# Interface edits in a nanobody designed against a DUF5615 protein

The target is a bacterial DUF5615 domain-containing protein.

Target sequence: MKLLFDHNLSHRLLHALQSEYPDSQHVRNIGLAEASDEAIWRHAIQQGFTIITKDADFHQRSFLFGHPPKVVWIRCGNCSTAAIE

Starting nanobody, numbered sequentially along the chain: QVQLVESGGGLVQPGGSLRLSCVASGFTSDIYFLNWFRQAPGKEREFVAGVISPINLTYYADSVKGRFTVSRDDAKNTVYLQMNSLKPEDTGVYYCKRVDIETGDALWGQGTQVTVSS

Here is the predicted structure of the unmutated complex.
Amino acid sequence: MKLLFDHNLSHRLLHALQSEYPDSQHVRNIGLAEASDEAIWRHAIQQGFTIITKDADFHQRSFLFGHPPKVVWIRCGNCSTAAIE
Amino acid sequence: QVQLVESGGGLVQPGGSLRLSCVASGFTSDIYFLNWFRQAPGKEREFVAGVISPINLTYYADSVKGRFTVSRDDAKNTVYLQMNSLKPEDTGVYYCKRVDIETGDALWGQGTQVTVSS
Repeated sequence: MKLLFDHNLSHRLLHALQSEYPDSQHVRNIGLAEASDEAIWRHAIQQGFTIITKDADFHQRSFLFGHPPKVVWIRCGNCSTAAIE
Repeated sequence: QVQLVESGGGLVQPGGSLRLSCVASGFTSDIYFLNWFRQAPGKEREFVAGVISPINLTYYADSVKGRFTVSRDDAKNTVYLQMNSLKPEDTGVYYCKRVDIETGDALWGQGTQVTVSS
């Protein structure tokens, strides 16, 4: 499983999860830090990423367009995290 | 003061079952990866199985898929690894690793020995 971390999440996650998810990326490391949500979404489809995000927009896209890509949506530090498939 | 403590290892015959526990204490976040690794003598530590909390998204190494199951008991702050149909190649020290999703901070347990032999 390949993970794509949104810019709202720590870049340190890549290092911490390197053994488990060696092909995972952060949007900053692949030149998508300032990319639109649409560009990130299309990249995740093309490269087979699961998006990990705090951004409601990716959750809403998953609801409207389905998967791929799978989205793990983190609403806030005190809220439940919801996975979309 | 944060800790992860594995338990439940032991000696078992091929085809047998064990359940490992990873008990967490002192953590303030409930949004994390909890991953099981194992290390056989003379080999590198390898990923086995994991879960993303609180959503219960599980994932498995191909070598254990269908035989191992990860589960959580949030009331006990415990993640389990149920190991069925054990094989000699499953022998090793099993570690749990917790990665906080918000910070990227990682912590390892000390490990529990699993030996599968006839």

All structures and binding effects described here are computed, and none is measured experimentally.

## P54Y and E102W

In the starting design, which serves as the first template, binder P54 has no stable target contact and E102 forms a salt bridge with target K54. P54Y with E102W is predicted to make a looser binder. The variant cannot be placed reliably on the target, so its contacts are unknown, although tryptophan cannot preserve the charge pair. Neither edit is kept.

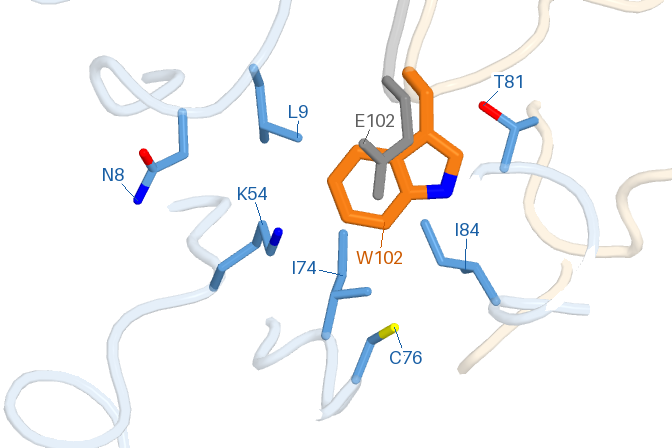
E102W near target L9, K54 and I74, with the old side chain gray, the new one orange and target residues blue. These views use one predicted model apiece and draw its polar contacts as dashes; the description keeps to bonds found in a majority of the models.

## I31N

Binder I31, in CDR1, rests against target I74. With I31N, the modelled association improves. Asparagine still touches I74, while binder F33 gains target F5 and binder L57 gains target M1; contacts with target T81 and S10 disappear. These scattered changes suggest that the polar residue lets the nanobody settle differently. This variant becomes the template.

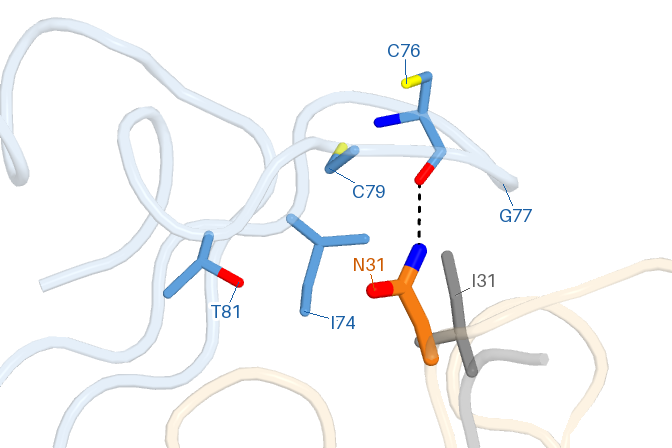
I31N beside target I74, C76 and G77.

## D30Y and I55Q

Binder D30 in CDR1 grazes target G77, and I55 in CDR2 lies against target V72 and I84. Predicted affinity for the D30Y/I55Q variant stays about the same. Tyrosine only skims target G77 and T81, and glutamine keeps V72 but loses I84. Both positions appear tolerant, and the template is unchanged.

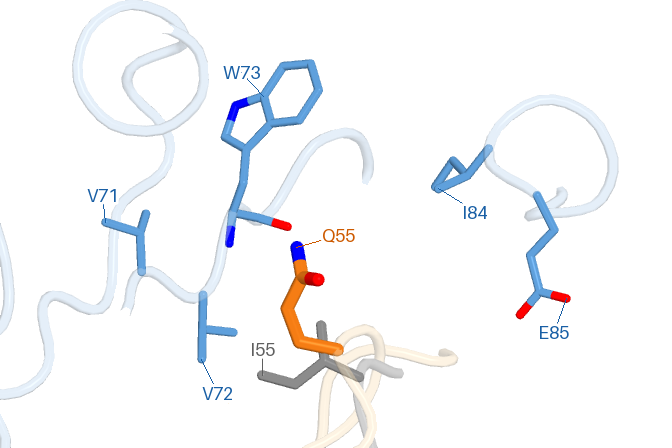
I55Q with target V72, W73 and I84.

## G104Q

Binder G104, in CDR3, makes marginal contact with target R12, L13 and A16. Against the template, the computed effect of G104Q on binding is essentially flat. Glutamine packs against target S10, R12 and L13, but R12 loses its backbone hydrogen bond with binder T103 and its salt bridge with binder D105. Gains and losses plausibly cancel, and the edit is not kept.

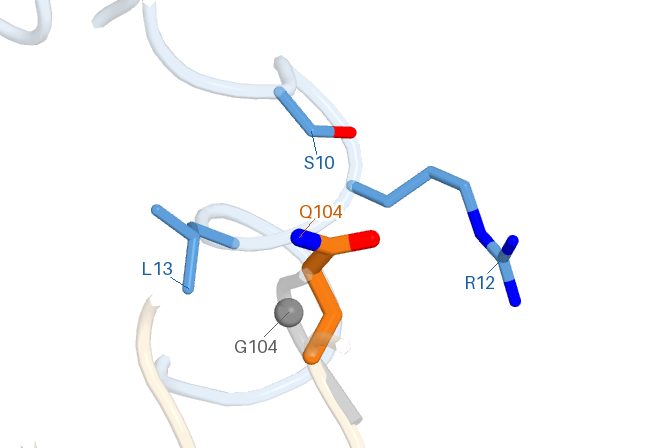
G104Q beside target S10, R12 and L13.

## D30S, I55E and L57Q

Binder D30 brushes target G77; in CDR2, I55 contacts target V72 and I84, and L57 contacts target M1. Predicted affinity after D30S, I55E and L57Q is roughly unchanged. Serine makes no lasting contact, glutamate meets target V72 and W73, and glutamine meets M1 and V72. Polar side chains seem able to supply comparable packing here. The template stands.

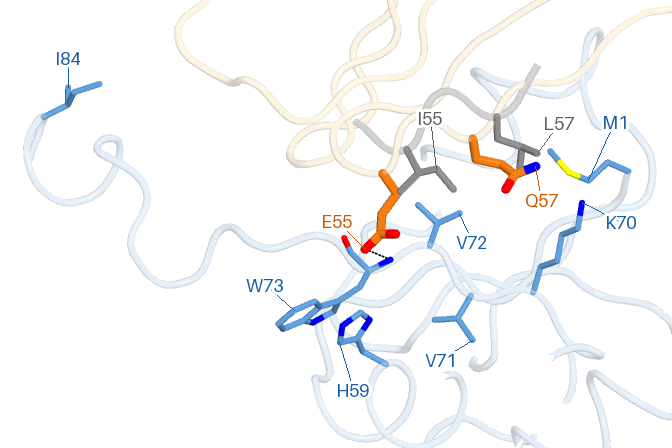
I55E and L57Q near target M1, V72 and W73.

## N35F, L57A and Y59L

Binder N35 in CDR1 hydrogen-bonds to target E20, while L57 and Y59 in CDR2 both touch target M1, with Y59 also reaching target Y21. N35F, L57A and Y59L together are expected to loosen binding. Phenylalanine contacts target L17, E20 and Y21 but cannot form the hydrogen bond, and both shortened CDR2 residues leave M1. Either loss could outweigh the added packing. The edits are dropped.

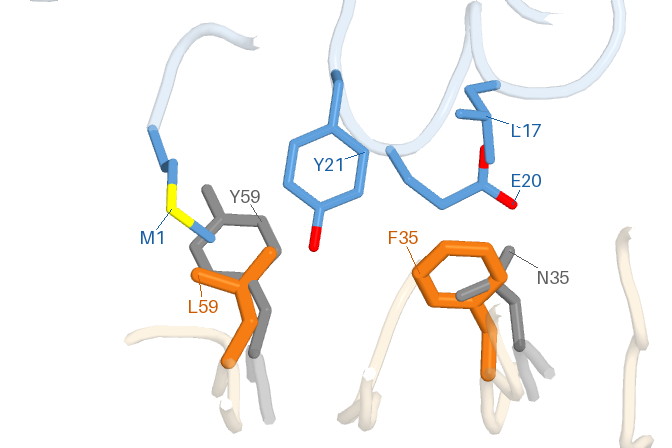
N35F and Y59L with target M1, L17, E20 and Y21.

## Y59D and G104A

Binder Y59 sits against target M1 and Y21, and G104 scarcely reaches target R12, L13 and A16. With Y59D and G104A, the predicted association strengthens. Aspartate keeps both contacts and adds a hydrogen bond to the M1 backbone. Alanine's methyl group meets R12 and L13 without the polar losses seen with glutamine. Either edit may contribute, and both enter the template.

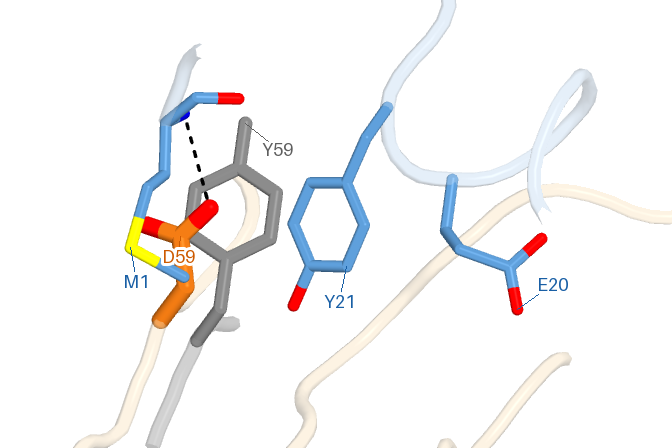
Y59D beside target M1, E20 and Y21.

## F33V, P54V and I55V

Binder F33, in CDR1, covers a hydrophobic patch formed by target L3, F5, L17 and Y21. In CDR2, P54 has no steady partner and I55 touches target V72. Predicted affinity for the F33V/P54V/I55V variant goes down. Binder V33 retains only target L17, whereas V54 reaches target V72 and I74, and V55 keeps V72. Reduced coverage of the patch may outweigh the contacts gained here and elsewhere. The template is retained.

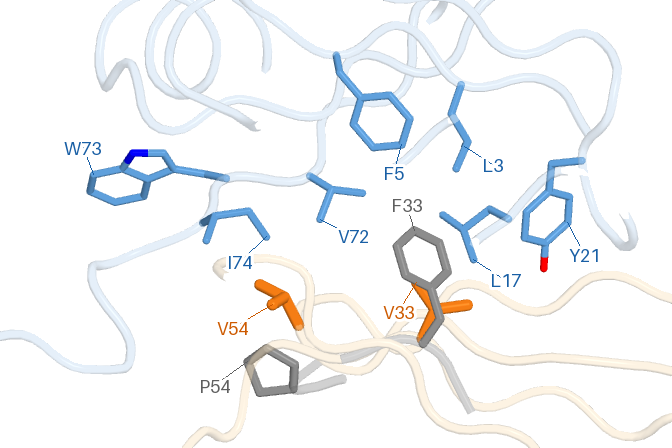
F33V and P54V among target L3, F5, L17, Y21, V72 and I74.

## F33L and A104F

Binder F33 occupies the same hydrophobic patch, and A104 lies against target R12 and L13. The computed outcome of F33L with A104F is strongly negative for binding. No dependable bound arrangement emerges. A rigid ring at position 104 might crowd the target helix, but this variant cannot separate the two edits, and it is discarded.

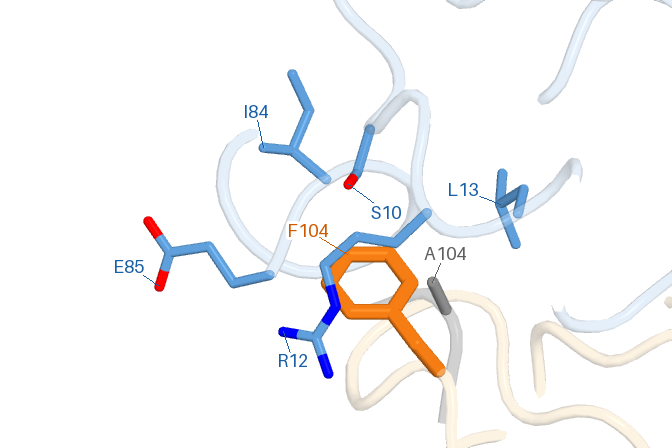
A104F near target S10, R12 and L13.

## N56G, D100E and A106V

Binder N56 in CDR2 and A106 in CDR3 lack persistent target contacts, and D100 just reaches target L13. Modelled affinity after N56G, D100E and A106V is improved. Valine now touches target A16, while glycine remains out of contact and glutamate still only grazes L13. Extra nonpolar packing on the helix is a plausible cause, although no edit is tested alone. All three join the template.

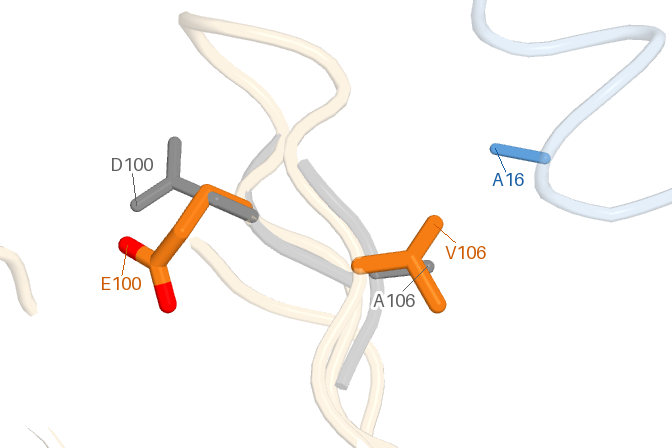
D100E and A106V with target A16.

## I101M and E102D

In the template's CDR3, I101 contacts target L9 and I74, and E102 also leans on I74. I101M with E102D is predicted to give a weaker binder. Methionine keeps I74 but loses L9, and aspartate forms a salt bridge with target K54. The charge pair apparently does not repay the lost packing, so neither edit is carried forward.

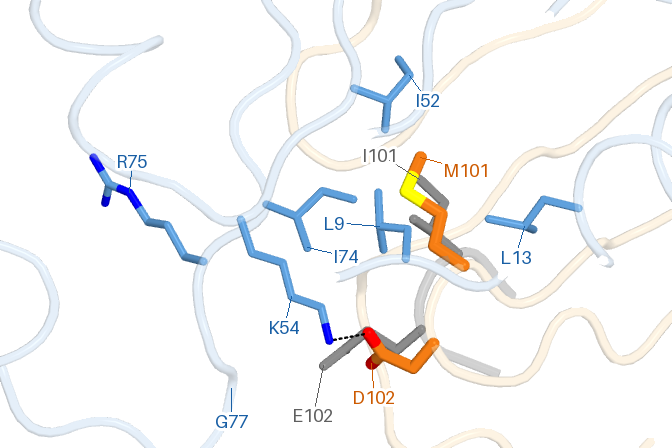
I101M and E102D near target L9, K54 and I74.

## F33W, N35K and D59Y

Binder F33 covers the hydrophobic patch, N35 hydrogen-bonds to target E20, and D59 bonds to the target M1 backbone. With F33W, N35K and D59Y, the computed association deteriorates sharply. The variant's placement is too uncertain to assign contacts. Enlarging three residues around target Y21 may overcrowd the site while disturbing its hydrogen bonds. The template stays.

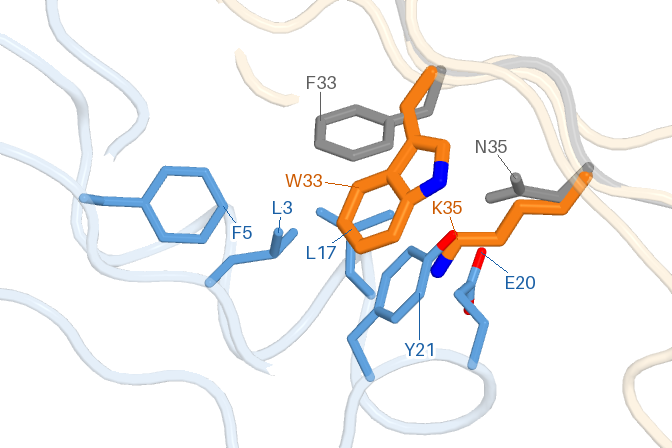
F33W and N35K, overlaid on the template's pose, with target L3, F5, L17, E20 and Y21.

## F33W

Binder F33 touches target L3, F5, L17 and Y21. Predicted affinity for the single F33W variant falls. Tryptophan keeps the first three and reaches target I52 but loses Y21, and binder I101 separates from target L9. The larger ring seems to fit only at the expense of other packing. The edit is not kept.

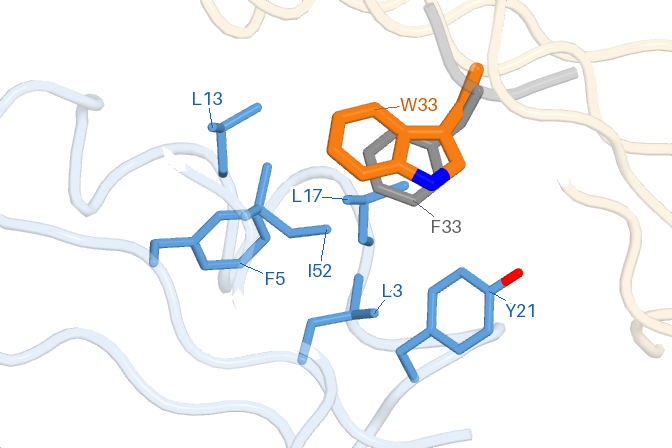
F33W among target L3, F5, L17, Y21 and I52.

## D59K, A104L and D105G

Binder D59 bonds to the target M1 backbone and touches Y21, A104 contacts target R12 and L13, and D105 now has no stable partner. Relative to the template, D59K, A104L and D105G are computed to be unfavorable for binding. Lysine leaves M1 and bonds to the target E20 backbone. Leucine adds target S10, but other CDR3 residues lose packing with target L9 and A16 and the hydrogen bond to R12, suggesting a displaced loop. The edits are dropped.

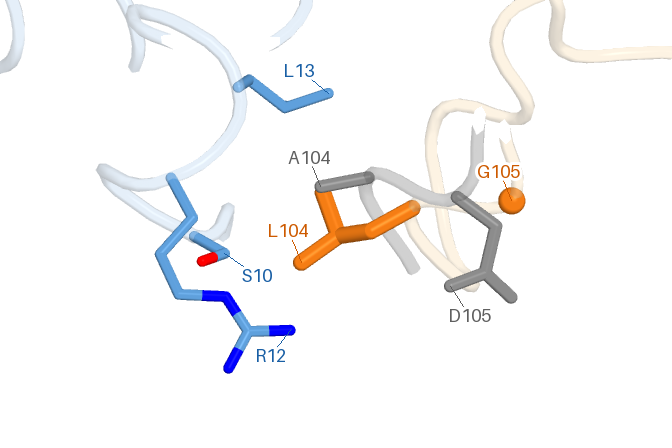
A104L and D105G beside target S10, R12 and L13.

## F33L and I55G

Binder F33 spans target L3, F5, L17 and Y21, and I55 rests on target V72. Predicted affinity after F33L and I55G is higher. Leucine retains only L17 and Y21, and glycine has no steady contact. However, target Y21 gains a hydrogen bond from binder N35 and packing from framework F47, and binder P54 reaches V72. The smaller side chains may let their neighbors approach more closely. Both edits enter the template, and the result points toward A104F as the likelier liability in the earlier F33L pairing.

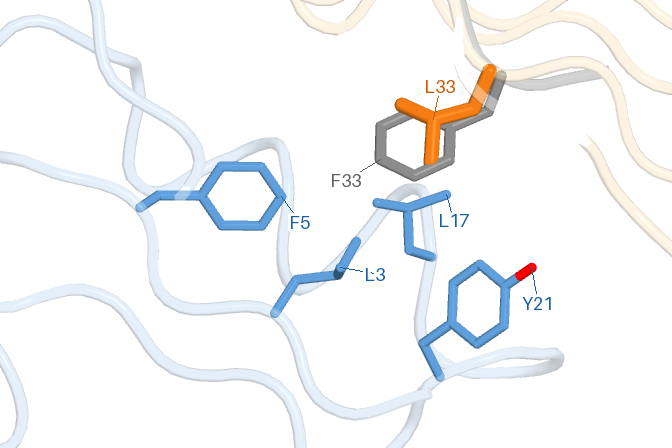
F33L with target L3, F5, L17 and Y21.

## N31V and V99W

Binder N31 contacts target I74, and V99 in CDR3 sits against target A16 and L17. N31V with V99W is predicted to make a much looser binder. No trustworthy complex is obtained. Tryptophan may be too large to lie against the helix, and valine restores hydrophobic character where asparagine outperforms isoleucine. Neither edit is retained.

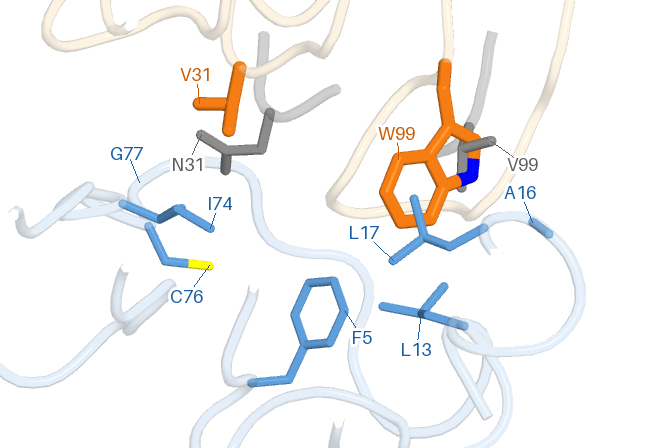
V99W and N31V near target L13, A16, L17 and I74.

## K97Y and T103A

In CDR3, K97 forms a salt bridge with target E20 and a hydrogen bond to the target A16 backbone, while T103 bonds through its backbone to target R12. With K97Y and T103A, the modelled association weakens greatly. Both hydrogen bonds persist and binder S29 gains target G77, but tyrosine no longer engages E20. The missing salt bridge is the most likely explanation. The template is unchanged.

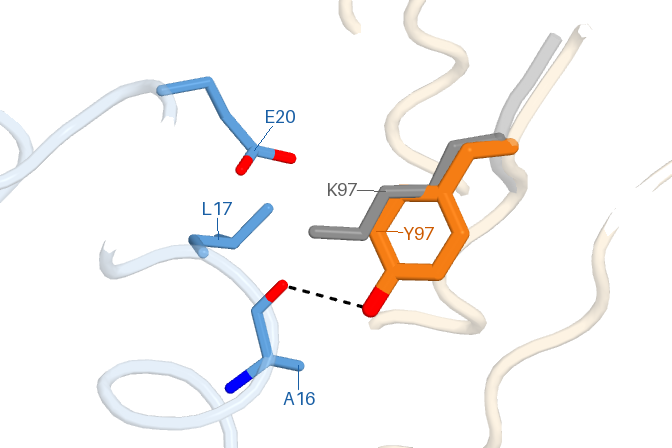
K97Y beside target A16, L17 and E20.

## L57Y, T58I and V99F

Binder L57 touches target M1 and K70, T58 skims M1, and V99 contacts target A16 and L17. Predicted affinity for the L57Y/T58I/V99F variant drops steeply. Tyrosine meets target T50, K70 and V72 and bonds to the V71 backbone, isoleucine remains marginal, and phenylalanine adds target L13. Meanwhile, binder positions 52 and 57 lose M1, and binder A104 loses target R12 and L13. The rings may pry existing contacts apart. The variant is discarded.

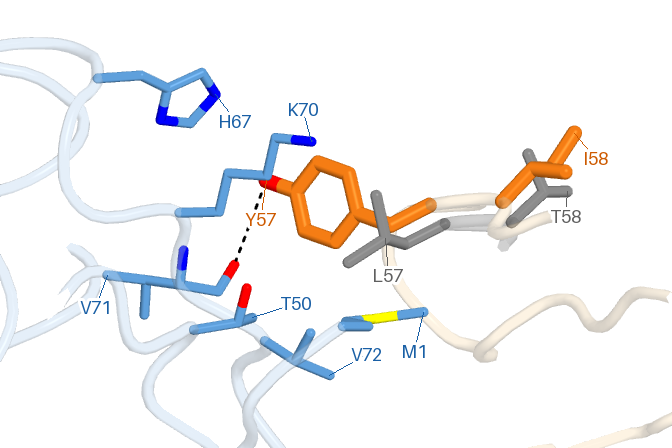
L57Y and T58I with target M1, T50, K70, V71 and V72.

## L33V, N35W and K97G

Binder L33 contacts target L17 and Y21, N35 hydrogen-bonds to target E20 and Y21, and K97 engages target A16 and E20. The computed effect of L33V, N35W and K97G on binding is strongly negative. Valine keeps only L17, tryptophan lies against L17, E20 and Y21 without hydrogen bonding, and glycine makes no lasting contact. Dismantling the polar network around E20 probably explains much of the loss. None of the edits is kept.

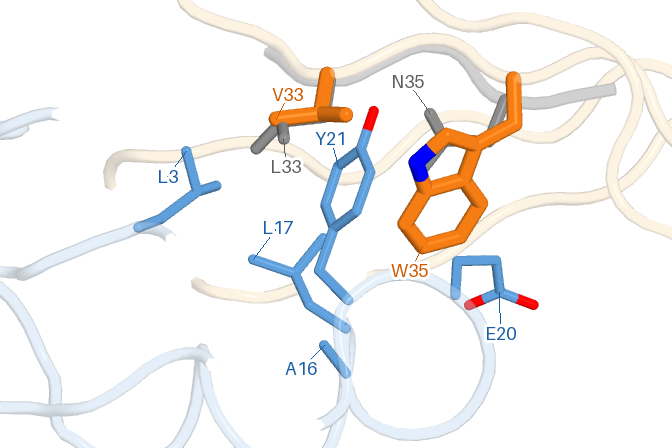
N35W and L33V near target L17, E20 and Y21.

## The final design

The best design carries I31N, F33L, I55G, N56G, Y59D, D100E, G104A and A106V. It is predicted to bind far better than the starting nanobody, and its interface is modelled with confidence.

Final sequence: QVQLVESGGGLVQPGGSLRLSCVASGFTSDNYLLNWFRQAPGKEREFVAGVISPGGLTDYADSVKGRFTVSRDDAKNTVYLQMNSLKPEDTGVYYCKRVEIETADVLWGQGTQVTVSS

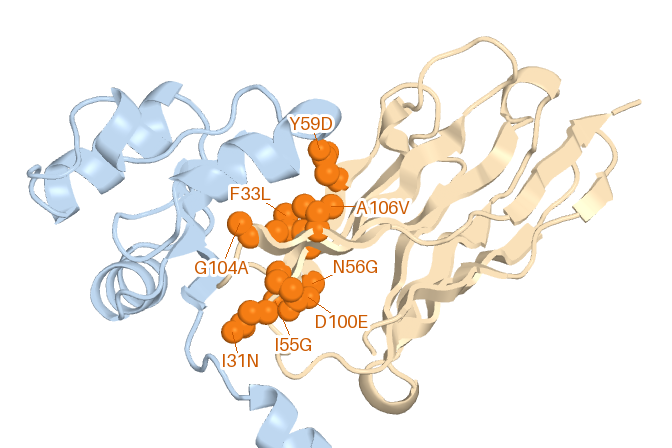
The final complex, with the target pale blue, the binder pale orange and side chains that differ from the start as orange spheres.

## What the target wants from a binder

The predictions favor a polar anchor around target E20 and Y21, with lysine at binder position 97 and asparagine at 35, flanked by framework F37 and F47. They also favor asparagine at 31, the only improvement isolated by a single edit. Aspartate at 59, introduced alongside another edit, supplies a hydrogen bond to the target M1 backbone.

Around this anchor, modest aliphatic side chains fare best. Binder L33 meets target L17 and Y21, binder V99, A104 and V106 line the helix from target R12 to L17, and binder I101 spans target L9 and I74. In CDR2, I52, P54 and L57 cover the surface around target M1 and V72, while position 55 tolerates polar residues or glycine.

The predictions disfavor tryptophan at 33, along with variants that replace N35 or K97 or put large hydrophobic residues at 99 or 104, although those all involve combined edits. Added contacts are a poor guide when they displace existing ones.